Side-chain swaps in an antibody Fv modelled against a Bacillota ferredoxin family protein

A site built largely from loops poses an awkward chemical problem. On this ferredoxin family protein from Bacillota, small residues leave the main chain exposed, and nonpolar patches lie among charges of both signs. A binder must cover that surface while compensating the polar groups it takes out of water. None of these binders has been made or assayed, so every structure and binding effect is a computed prediction.

Target sequence: MTGERWTTARGSWTIFPQLCKGCGLCIERCPTGVIRWSSEMGAYGTNRVTVEAAGCMTCKICADYCPDAAISVVVEAGLDKGR

Starting Fv: VH: EVQLVQSGAEVKKPGASVKVSCKASGYTFTYGLMYWVRQAPGQGLEWIGEINPYNGKTNFNEKFKSRATLTVDTSTSTAYLELSSLRSEDTAVYYCARFFGLYYWGQGTLVTVSS VL: DIQMTQSPSSLSASVGDRVTITCKASQNIDLLLAWFQQKPGKAPKGLIYSPYFLESGVPSRFSGSGSGTDFTLTISSLQPEDFATYYCQQYYLLTSTFGQGTKVEIK

Co-folded model of the target and the binder:
């Protein structure tokens, strides 16, 4: 299963299109509104999402609430605290 | 670069409506939420609501939900806040803002509601 | 319906002091908190989001910490230009709320 990975300012955002069934919950819940429908289809010919990574806070909300576990968000190690 | 330019100051009577515009430039308007925040004189920041220019969906502070309308015009890259049934306590500076790597704020629009 | 309570409401400090401002959420907001600085007559300026990440151009003397309900903004060595009001903001699940603000005055 191949993921599509985007580099964000604080880590990465990955979608597994074969798992996304196009529910749109992540679009609705993204606190910066940077998740959108891809021009490419997902599982079973349904819509699937992509991200505008430059605006992503790397907050993991979309991954946590994805019912299909289709999104993985990783904060880059050592790129975290204002120490 | 990224700019959010708001319409000019307004003076309104109680019971009227006001429509504040926020013209965005320097980025793809449909990428990211537009937030609306106000600040009454000498007071703190108060979140009004947000709109996603991509699909027009909104979320509101419950306090404003019955009187506030958020819209966008993607052809002009402009967001609008309309607040109806104005009261004197609606006197405030109204801001639009967005996050895209960092927060960008409009310059603010003073709305004065007085008899 | 998440309330954000800042402490203190105001403080006075000397240049070079370590300043700590706290923000408490009425329920778990995970890491979905930002800090803003506002000077009189100006729009707010973002400092920190999620609550560890400094925005570009923000001095390294600013730092954030916390998770869940308890969050802290720290200025490690207060400078004259840090004289301002500071706000926290939660952005957990569909709505947002600001704290009431903390005014920092230089002695």
């Amino acid at each position: 299963m191949t993921g599509e990975r985007w580099t964000t300012a604080r880590g990465s955002w990955t979608i597994f299109p074969q798992l996304c069934k196009g529910c749109g919950l992540c679009i609705e819940r993204c606190p910066t509104g940077v998740i959108r429908w891809s021009s490419e289809m997902g599982a079973y010919g349904t819509n699937r999402v992509t991200v505008e990574a430059a605006g992503c806070m790397t907050c993991k909300i979309c991954a946590d609430y994805c019912p299909d576990a289709a999104i993985s968000v990783v904060v880059e190690a050592g790129l975290d605290k204002g120490r | 670069e990224v700019q959010l330019v708001q319409s000019g100051a307004e003076v309104k009577k109680p019971g009227a409506s006001v429509k504040v515009s926020c013209k965005a430039s320097g980025y793809t308007f449909t990428y990211g939420l537009m937030y609306w925040v106000r600040q009454a004189p000498g007071q703190g920041l108060e979140w009004i609501g947000e709109i996603n220019p991509y699909n027009g969906k909104t979320n509101f502070n419950e306090k404003f939900k019955s009187r506030a309308t958020l819209t966008v015009d993607t052809s002009t890259s402009t967001a609008y806040l309309e607040l109806s049934s104005l009261r004197s306590e609606d006197t405030a500076v109204y801001y639009c803002a967005r996050f895209f790597g960092l927060y960008y704020w409009g310059q603010g629009t003073l709305v004065t509601v007085s008899s | 319906d998440i309330q954000m309570t800042q402490s203190p409401s105001s403080l006075s400090a000397s240049v070079g002091d370590r300043v700590t401002i706290t923000c408490k959420a009425s329920q778990n907001i995970d890491l979905l908190l930002a800090w803003f600085q506002q000077k009189p007559g100006k729009a707010p300026k973002g400092l920190i989001y999620s609550p560890y990440f400094l925005e570009s151009g923000v001095p390294s003397r600013f730092s954030g910490s916390g998770s869940g309900t308890d969050f802290t903004l720290t200025i490690s060595s207060l400078q004259p230009e840090d004289f301002a009001t500071y706000y926290c903001q939660q952005y957990y699940l569909l709505t947002s709320t600001f704290g009431q603000g903390t005014k920092v005055e230089i002695k």

The prefixes H: and L: mark the binder's heavy and light chains, and residues without a prefix belong to the target. Numbering is sequential along each chain and follows no antibody scheme. Each variant is built on, and compared with, the incumbent, meaning the best design so far.

Variant 1. H:Tyr54Gln replaces a CDR-H2 ring that lies against the strand residues Arg36 and Trp37 and hydrogen bonds to the Trp37 backbone. The swap is predicted to disfavor complex formation strongly, and no reliable binding geometry emerges. Glutamine can form hydrogen bonds, but it probably lacks the reach and broad, flat face that tyrosine offers this strand.

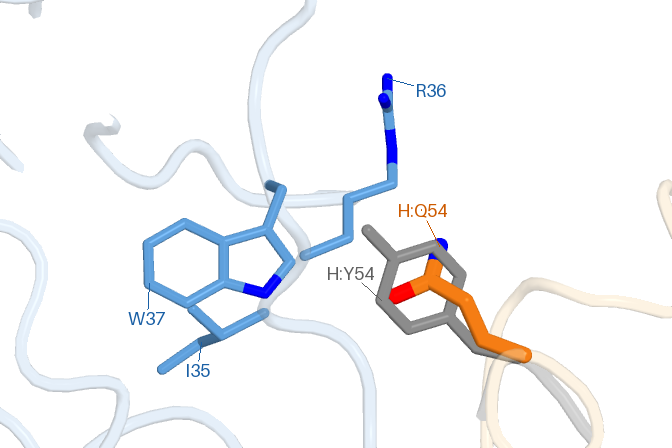
H:Tyr54Gln beside Ile35, Arg36 and Trp37, with the old side chain in gray, the new one in orange and target residues in blue. Dashes in these pictures mark polar contacts in a single prediction; the discussion ignores those that don't recur across predictions.

Variant 2. H:Phe99Trp enlarges a CDR-H3 ring that rests on Thr32 and Met57. Carrying it, the binder is predicted to bind far worse than the incumbent and cannot be placed with confidence. The space between these target residues may accept a phenyl ring but not the wider indole.

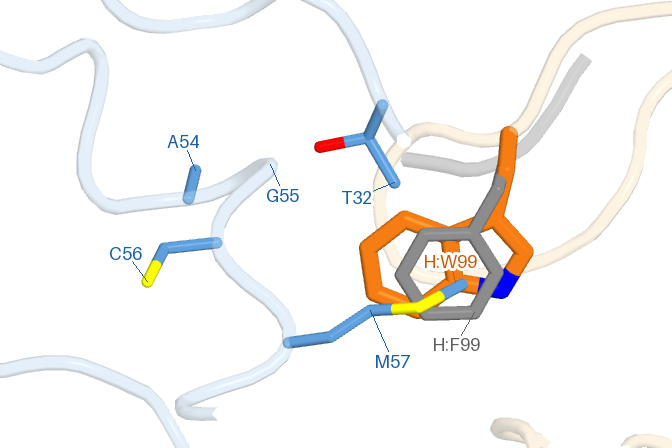
H:Phe99Trp with Thr32, Gly55 and Met57.

Variant 3. H:Asn52Tyr + H:Phe99Met changes a CDR-H2 asparagine that only grazes Gly33, along with the ring on Thr32 and Met57. With both applied, modelled binding is sharply reduced, and the arrangement of the complex becomes uncertain. Tyrosine could crowd the target loop, or flexible methionine could fill the ring's place poorly; the pair does not separate these possibilities.

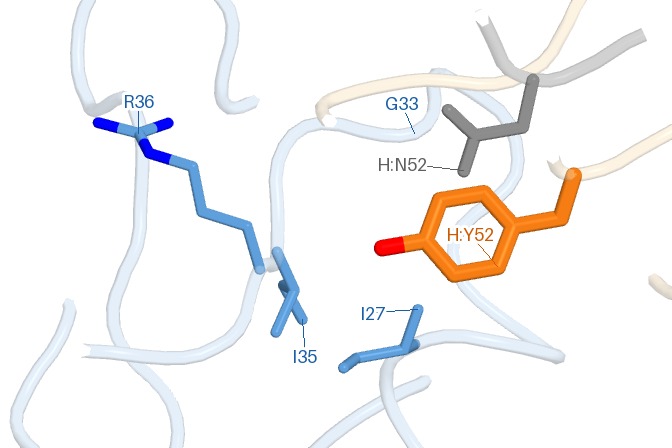
H:Asn52Tyr near Ile27, Gly33 and Arg36.

Variant 4. H:Phe100Tyr + L:Leu31Asp alters a CDR-H3 ring lying on Glu52, Ala54 and Gly55, and a CDR-L1 leucine with no persistent target contact. The pair is predicted to favor complex formation and joins the incumbent. H:Tyr100 keeps the packing and adds a hydrogen bond to Glu52, while L:Asp31 makes no lasting contact. Elsewhere, H:Phe99 reaches Gly55, L:Phe53 reaches Ala9, and L:Ser50 bonds to Arg10 in place of L:Tyr49 and L:Leu54. The bond from L:Tyr92 to Tyr65 is lost. A hydroxyl meeting a carboxylate plausibly explains the gain, although neither swap is tested alone.

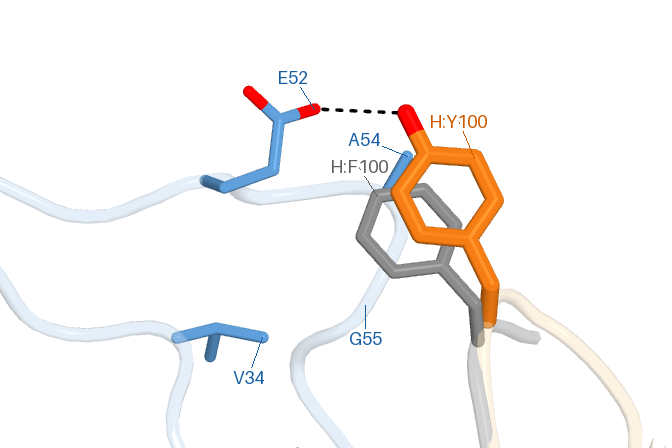
H:Phe100Tyr with Val34, Glu52, Ala54 and Gly55.

Variant 5. H:Tyr31Phe + L:Tyr49Ile changes a CDR-H1 tyrosine on Arg36 and Glu52 and a framework tyrosine on Met57. Carrying these swaps, the binder is expected to bind worse than the incumbent. Both new side chains keep the same partners, so the contacts do not explain the decline. Losing a hydroxyl beside charged residues, or ring area beside methionine, could contribute.

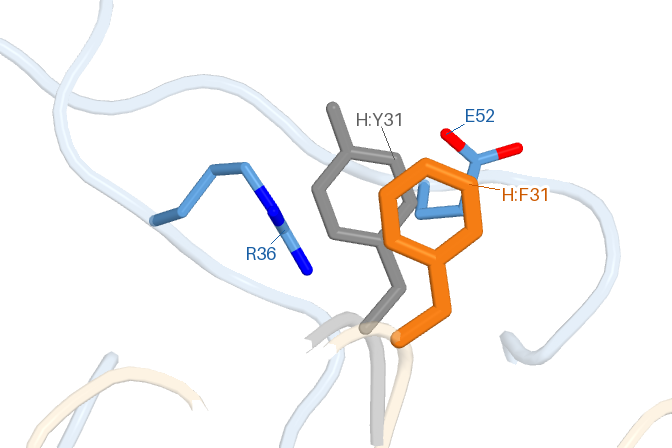
H:Tyr31Phe beside Arg36 and Glu52.

Variant 6. H:Gly32Tyr + H:Tyr100Leu replaces a CDR-H1 glycine whose backbone hydrogen bonds to that of Gly33, and the tyrosine that bonds to Glu52 and covers Ala54 and Gly55. With these applied, predicted binding is greatly reduced, and no trustworthy complex forms in the model. A ring may not fit where the main chains approach so closely, and leucine cannot bond to Glu52. Either could be responsible.

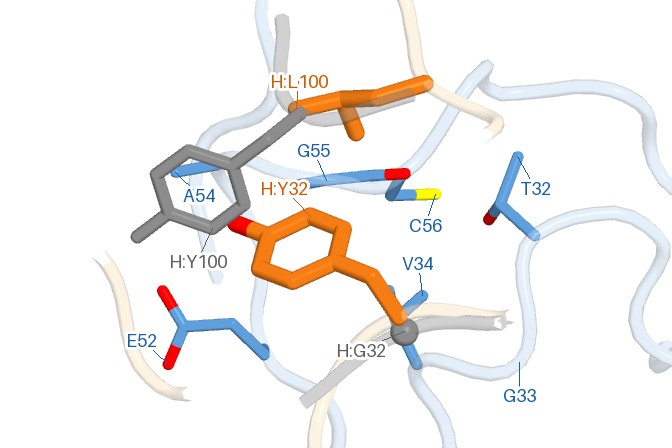
H:Gly32Tyr + H:Tyr100Leu laid onto the incumbent's pose, near Thr32, Gly33, Glu52 and Ala54.

Variant 7. L:Tyr91Phe removes the hydroxyl from a CDR-L3 ring that contacts Pro31 and Met57. The swap is predicted to leave complex formation essentially unaffected and is not retained. Phenylalanine keeps the same partners, although L:Ser50 loses a hydrogen bond to Arg10. The ring appears to do the work on this nonpolar patch.

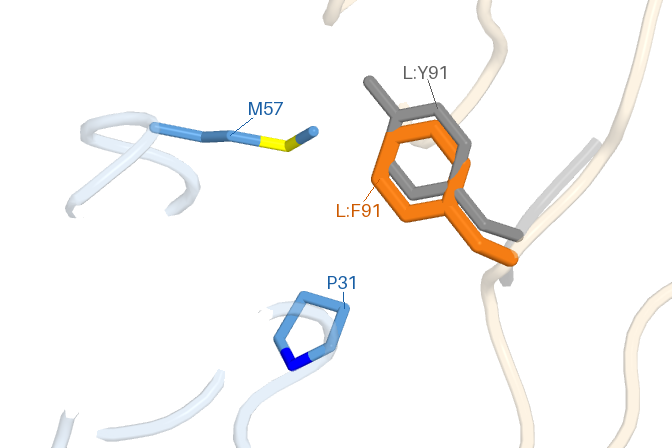
L:Tyr91Phe against Pro31 and Met57.

Variant 8. H:Leu33Pro + H:Tyr35Asp changes CDR-H1 where H:Leu33 covers Thr32 and Gly33 and pairs its backbone with that of Thr32, and where H:Tyr35 bonds to the Pro31 backbone. Carrying both, the binder is computed to bind far worse than the incumbent, with no dependable orientation on the target. Proline has no amide hydrogen, and aspartate is short and normally unable to donate to a carbonyl. Both could therefore disrupt recognition of the target's main chain.

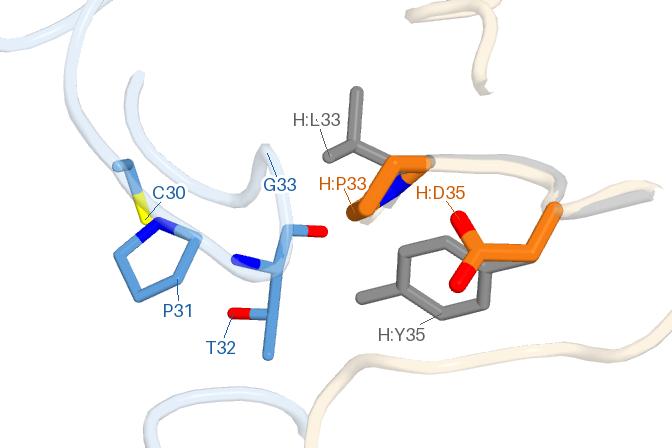
H:Leu33Pro + H:Tyr35Asp laid onto the incumbent's pose, beside Cys30, Pro31, Thr32 and Gly33.

Variant 9. L:Phe53Tyr adds a hydroxyl to a CDR-L2 ring that sits on Ala9 and Arg10. With it applied, predicted binding is maintained, and the incumbent stands. Tyrosine stays on Arg10, leaves Ala9 and gains no hydrogen bond, which suggests that the hydroxyl has little to do here.

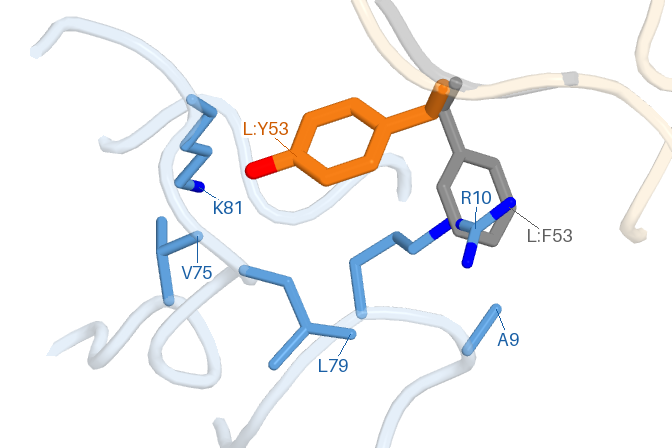
L:Phe53Tyr with Ala9, Arg10 and Leu79.

Variant 10. L:Tyr52Asp replaces a CDR-L2 ring lying along Asp80, Lys81 and Gly82, near the target's C terminus. The swap is predicted to favor complex formation and is carried forward. Aspartate gives up that packing and forms a salt bridge with Arg10, while L:Ser50 loses a hydrogen bond to the same arginine. The charge pair apparently outweighs these losses and the nearby like charge of Asp80.

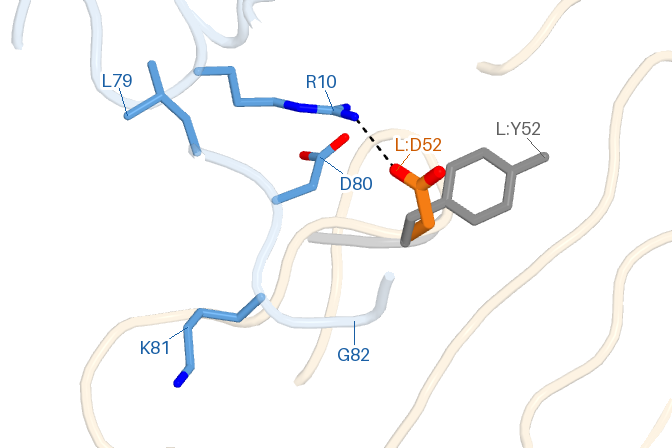
L:Tyr52Asp with Arg10, Asp80 and Lys81.

Variant 11. L:Ser50Trp + L:Leu94His alters a CDR-L2 serine with a backbone hydrogen bond to Arg10 and a CDR-L3 leucine that just brushes Glu28. Carrying this pair, the binder is expected to bind worse than the incumbent. L:Trp50 keeps the backbone bond and reaches Cys59, and L:His94 bonds to the Glu28 backbone. These added contacts do not account for the result, though crowding by the indole or the cost of burying histidine might.

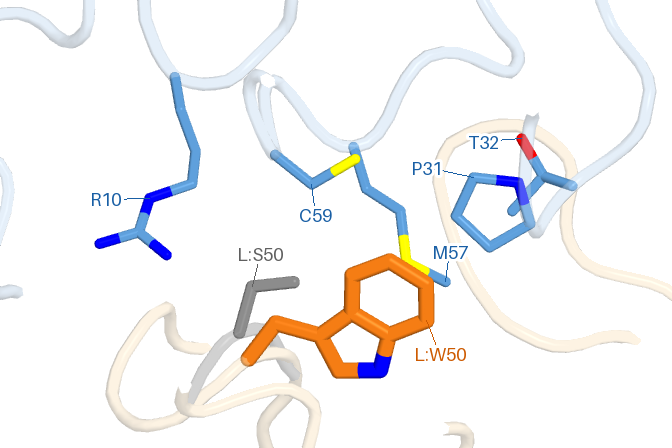
L:Ser50Trp among Arg10, Met57 and Cys59.

Variant 12. H:Gly32Asn + L:Leu94Ile changes the glycine paired with the Gly33 backbone and the leucine at the fringe of Glu28. With both applied, computed binding is severely reduced, and the binder has no well-defined position. Since the leucine contributes little contact, the glycine swap is the likelier cause. Together with variant 6, this suggests little room for a side chain at H:32, although neither variant isolates it.

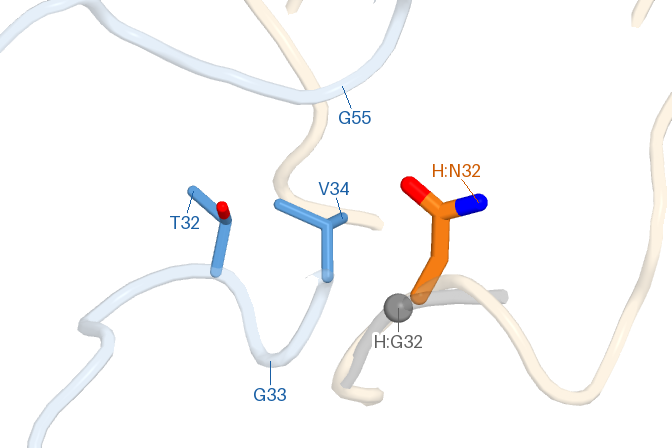
H:Gly32Asn laid onto the incumbent's pose, beside Thr32, Gly33 and Val34.

Variant 13. L:Leu32Val shortens a CDR-L1 side chain that spans Cys59 and Ile61. The swap is predicted to disfavor complex formation. Valine touches Ile61 but no longer Cys59, and the heavy chain's contacts shift. H:Gly32 loses its bond to Gly33, H:Phe99 leaves Gly55, H:Leu33 meets Pro31, and the H:Gly101 backbone exchanges Ala54 for Gly55. Leucine's length seems to help seat the Fv on this hydrophobic patch.

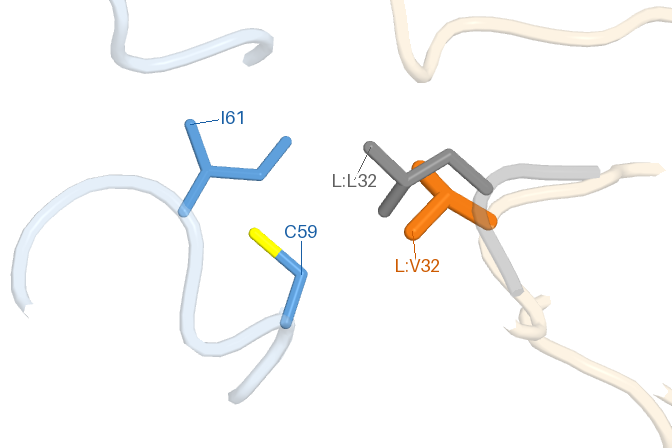
L:Leu32Val against Cys59 and Ile61.

Variant 14. L:Phe53Tyr returns in the L:Asp52 background, where the phenylalanine touches Ala9, Arg10, Leu79 and Asp80. Carrying it, the binder is predicted to bind like the incumbent, which stays in place. Tyrosine keeps these partners except Leu79 and again makes no hydrogen bond. The two rings appear interchangeable here.

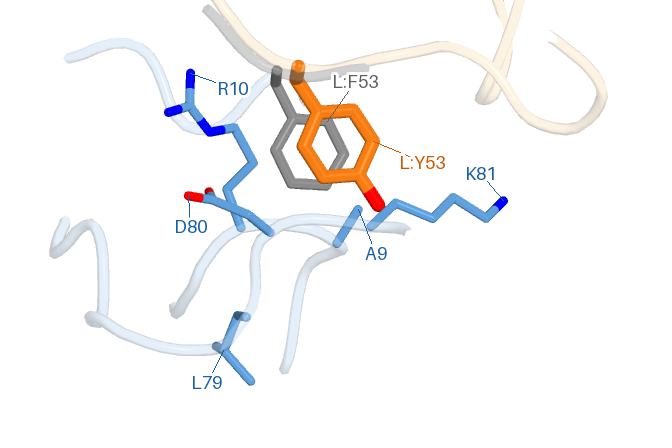
L:Phe53Tyr with Ala9, Arg10, Leu79 and Asp80.

Variant 15. L:Phe53Glu substitutes an acid for the same ring on Ala9, Arg10, Leu79 and Asp80. With it applied, modelled binding is reduced. Glutamate stays against Arg10 and forms a salt bridge with Lys81, but loses the other packing. Arg10 trades its salt bridge with L:Asp52 for one with L:Asp31 and meets L:Ser50, while H:Phe99 leaves Gly55. The new charge pairs probably cannot repay the lost aromatic surface.

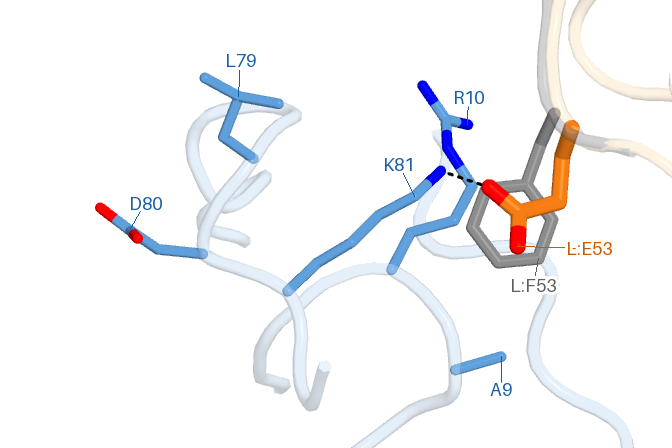
L:Phe53Glu with Arg10, Leu79, Asp80 and Lys81.

Variant 16. H:Leu33Lys + L:Ser50Gly replaces the leucine on Thr32 and Gly33 and the serine whose backbone bonds to Arg10. The pair is predicted to favor complex formation and enters the incumbent. H:Lys33 preserves the backbone pairing with Thr32, lies along Pro31, Thr32 and Gly33, and adds a hydrogen bond to the Cys30 backbone. L:Gly50 retains the Arg10 bond, and L:Tyr49 now rests on Arg10, although H:Gly32 loses its bond to Gly33. Lysine may suit the loop by combining a nonpolar stem with a terminal donor, and glycine may make room around Arg10. Their shares of the gain are unresolved.

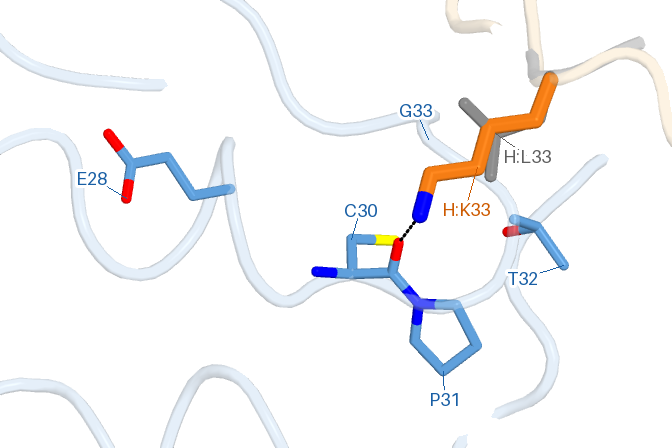
H:Leu33Lys along Cys30, Pro31, Thr32 and Gly33.

Variant 17. H:Tyr35Ile + L:Gly50Asp changes the tyrosine bonded to the Pro31 backbone and the glycine whose backbone bonds to Arg10. Carrying both, the binder is expected to bind worse than the incumbent. H:Ile35 makes no sustained contact, and L:Asp50 exchanges the backbone bond for packing and a salt bridge with Arg10. CDR-H3 also rearranges, gaining contact with Pro31 and Val34 but losing Gly55 packing by H:Phe99 and the H:Gly101 bond to Ala54. H:Tyr31 takes over the Glu52 bond from H:Tyr100. The added salt bridge seems insufficient to offset the lost hydrogen bonds, though either swap may contribute.

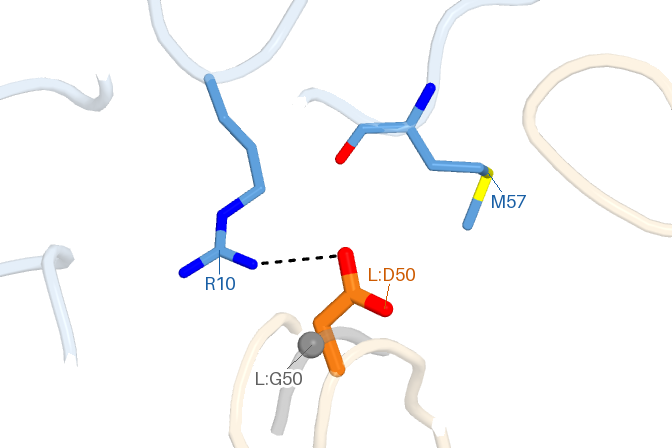
L:Gly50Asp beside Arg10 and Met57.

The best design overall is variant 16, which carries H:Leu33Lys + H:Phe100Tyr + L:Leu31Asp + L:Ser50Gly + L:Tyr52Asp. It is predicted to bind far better than the starting Fv. Its confidently modelled interface also includes a salt bridge from H:Lys57 to Glu28 and packing of L:Leu94 on Arg29.

Final Fv: VH: EVQLVQSGAEVKKPGASVKVSCKASGYTFTYGKMYWVRQAPGQGLEWIGEINPYNGKTNFNEKFKSRATLTVDTSTSTAYLELSSLRSEDTAVYYCARFYGLYYWGQGTLVTVSS VL: DIQMTQSPSSLSASVGDRVTITCKASQNIDDLLAWFQQKPGKAPKGLIYGPDFLESGVPSRFSGSGSGTDFTLTISSLQPEDFATYYCQQYYLLTSTFGQGTKVEIK

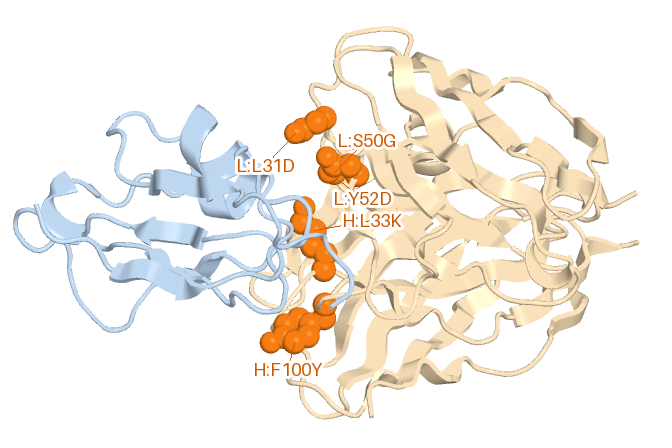
The whole final complex, with the target in pale blue, the binder in pale orange and side chains that differ from the start as orange spheres.

The predictions favor a binder that recognizes the target's main chain from Cys30 to Gly33 and covers the neighboring nonpolar surface closely. The preferred arrangement has lysine at H:33 and tyrosine at H:35 as donors to that loop, with glycine at H:32. Tyrosine at H:54 serves Arg36 and the Trp37 backbone, and tyrosine at H:100 bonds to Glu52. Around Met57, the models favor phenylalanine at H:99 and either phenylalanine or tyrosine at L:91, with leucine at L:32 reaching Cys59 and Ile61. Arg10 is best met by aspartate at L:52, a phenylalanine or tyrosine ring at L:53, and a small residue at L:50 that keeps its backbone bond.

The clearest changes to avoid, each tested alone, are tryptophan at H:99, glutamine at H:54, valine at L:32 and glutamate at L:53. Paired swaps argue more tentatively against a side chain at H:32, proline at H:33, bulk at H:52 or L:50, and loss of the tyrosines at H:31, H:35 and L:49. Added polar contacts are favored in some placements, but an extra salt bridge or hydrogen bond does not by itself improve predicted binding.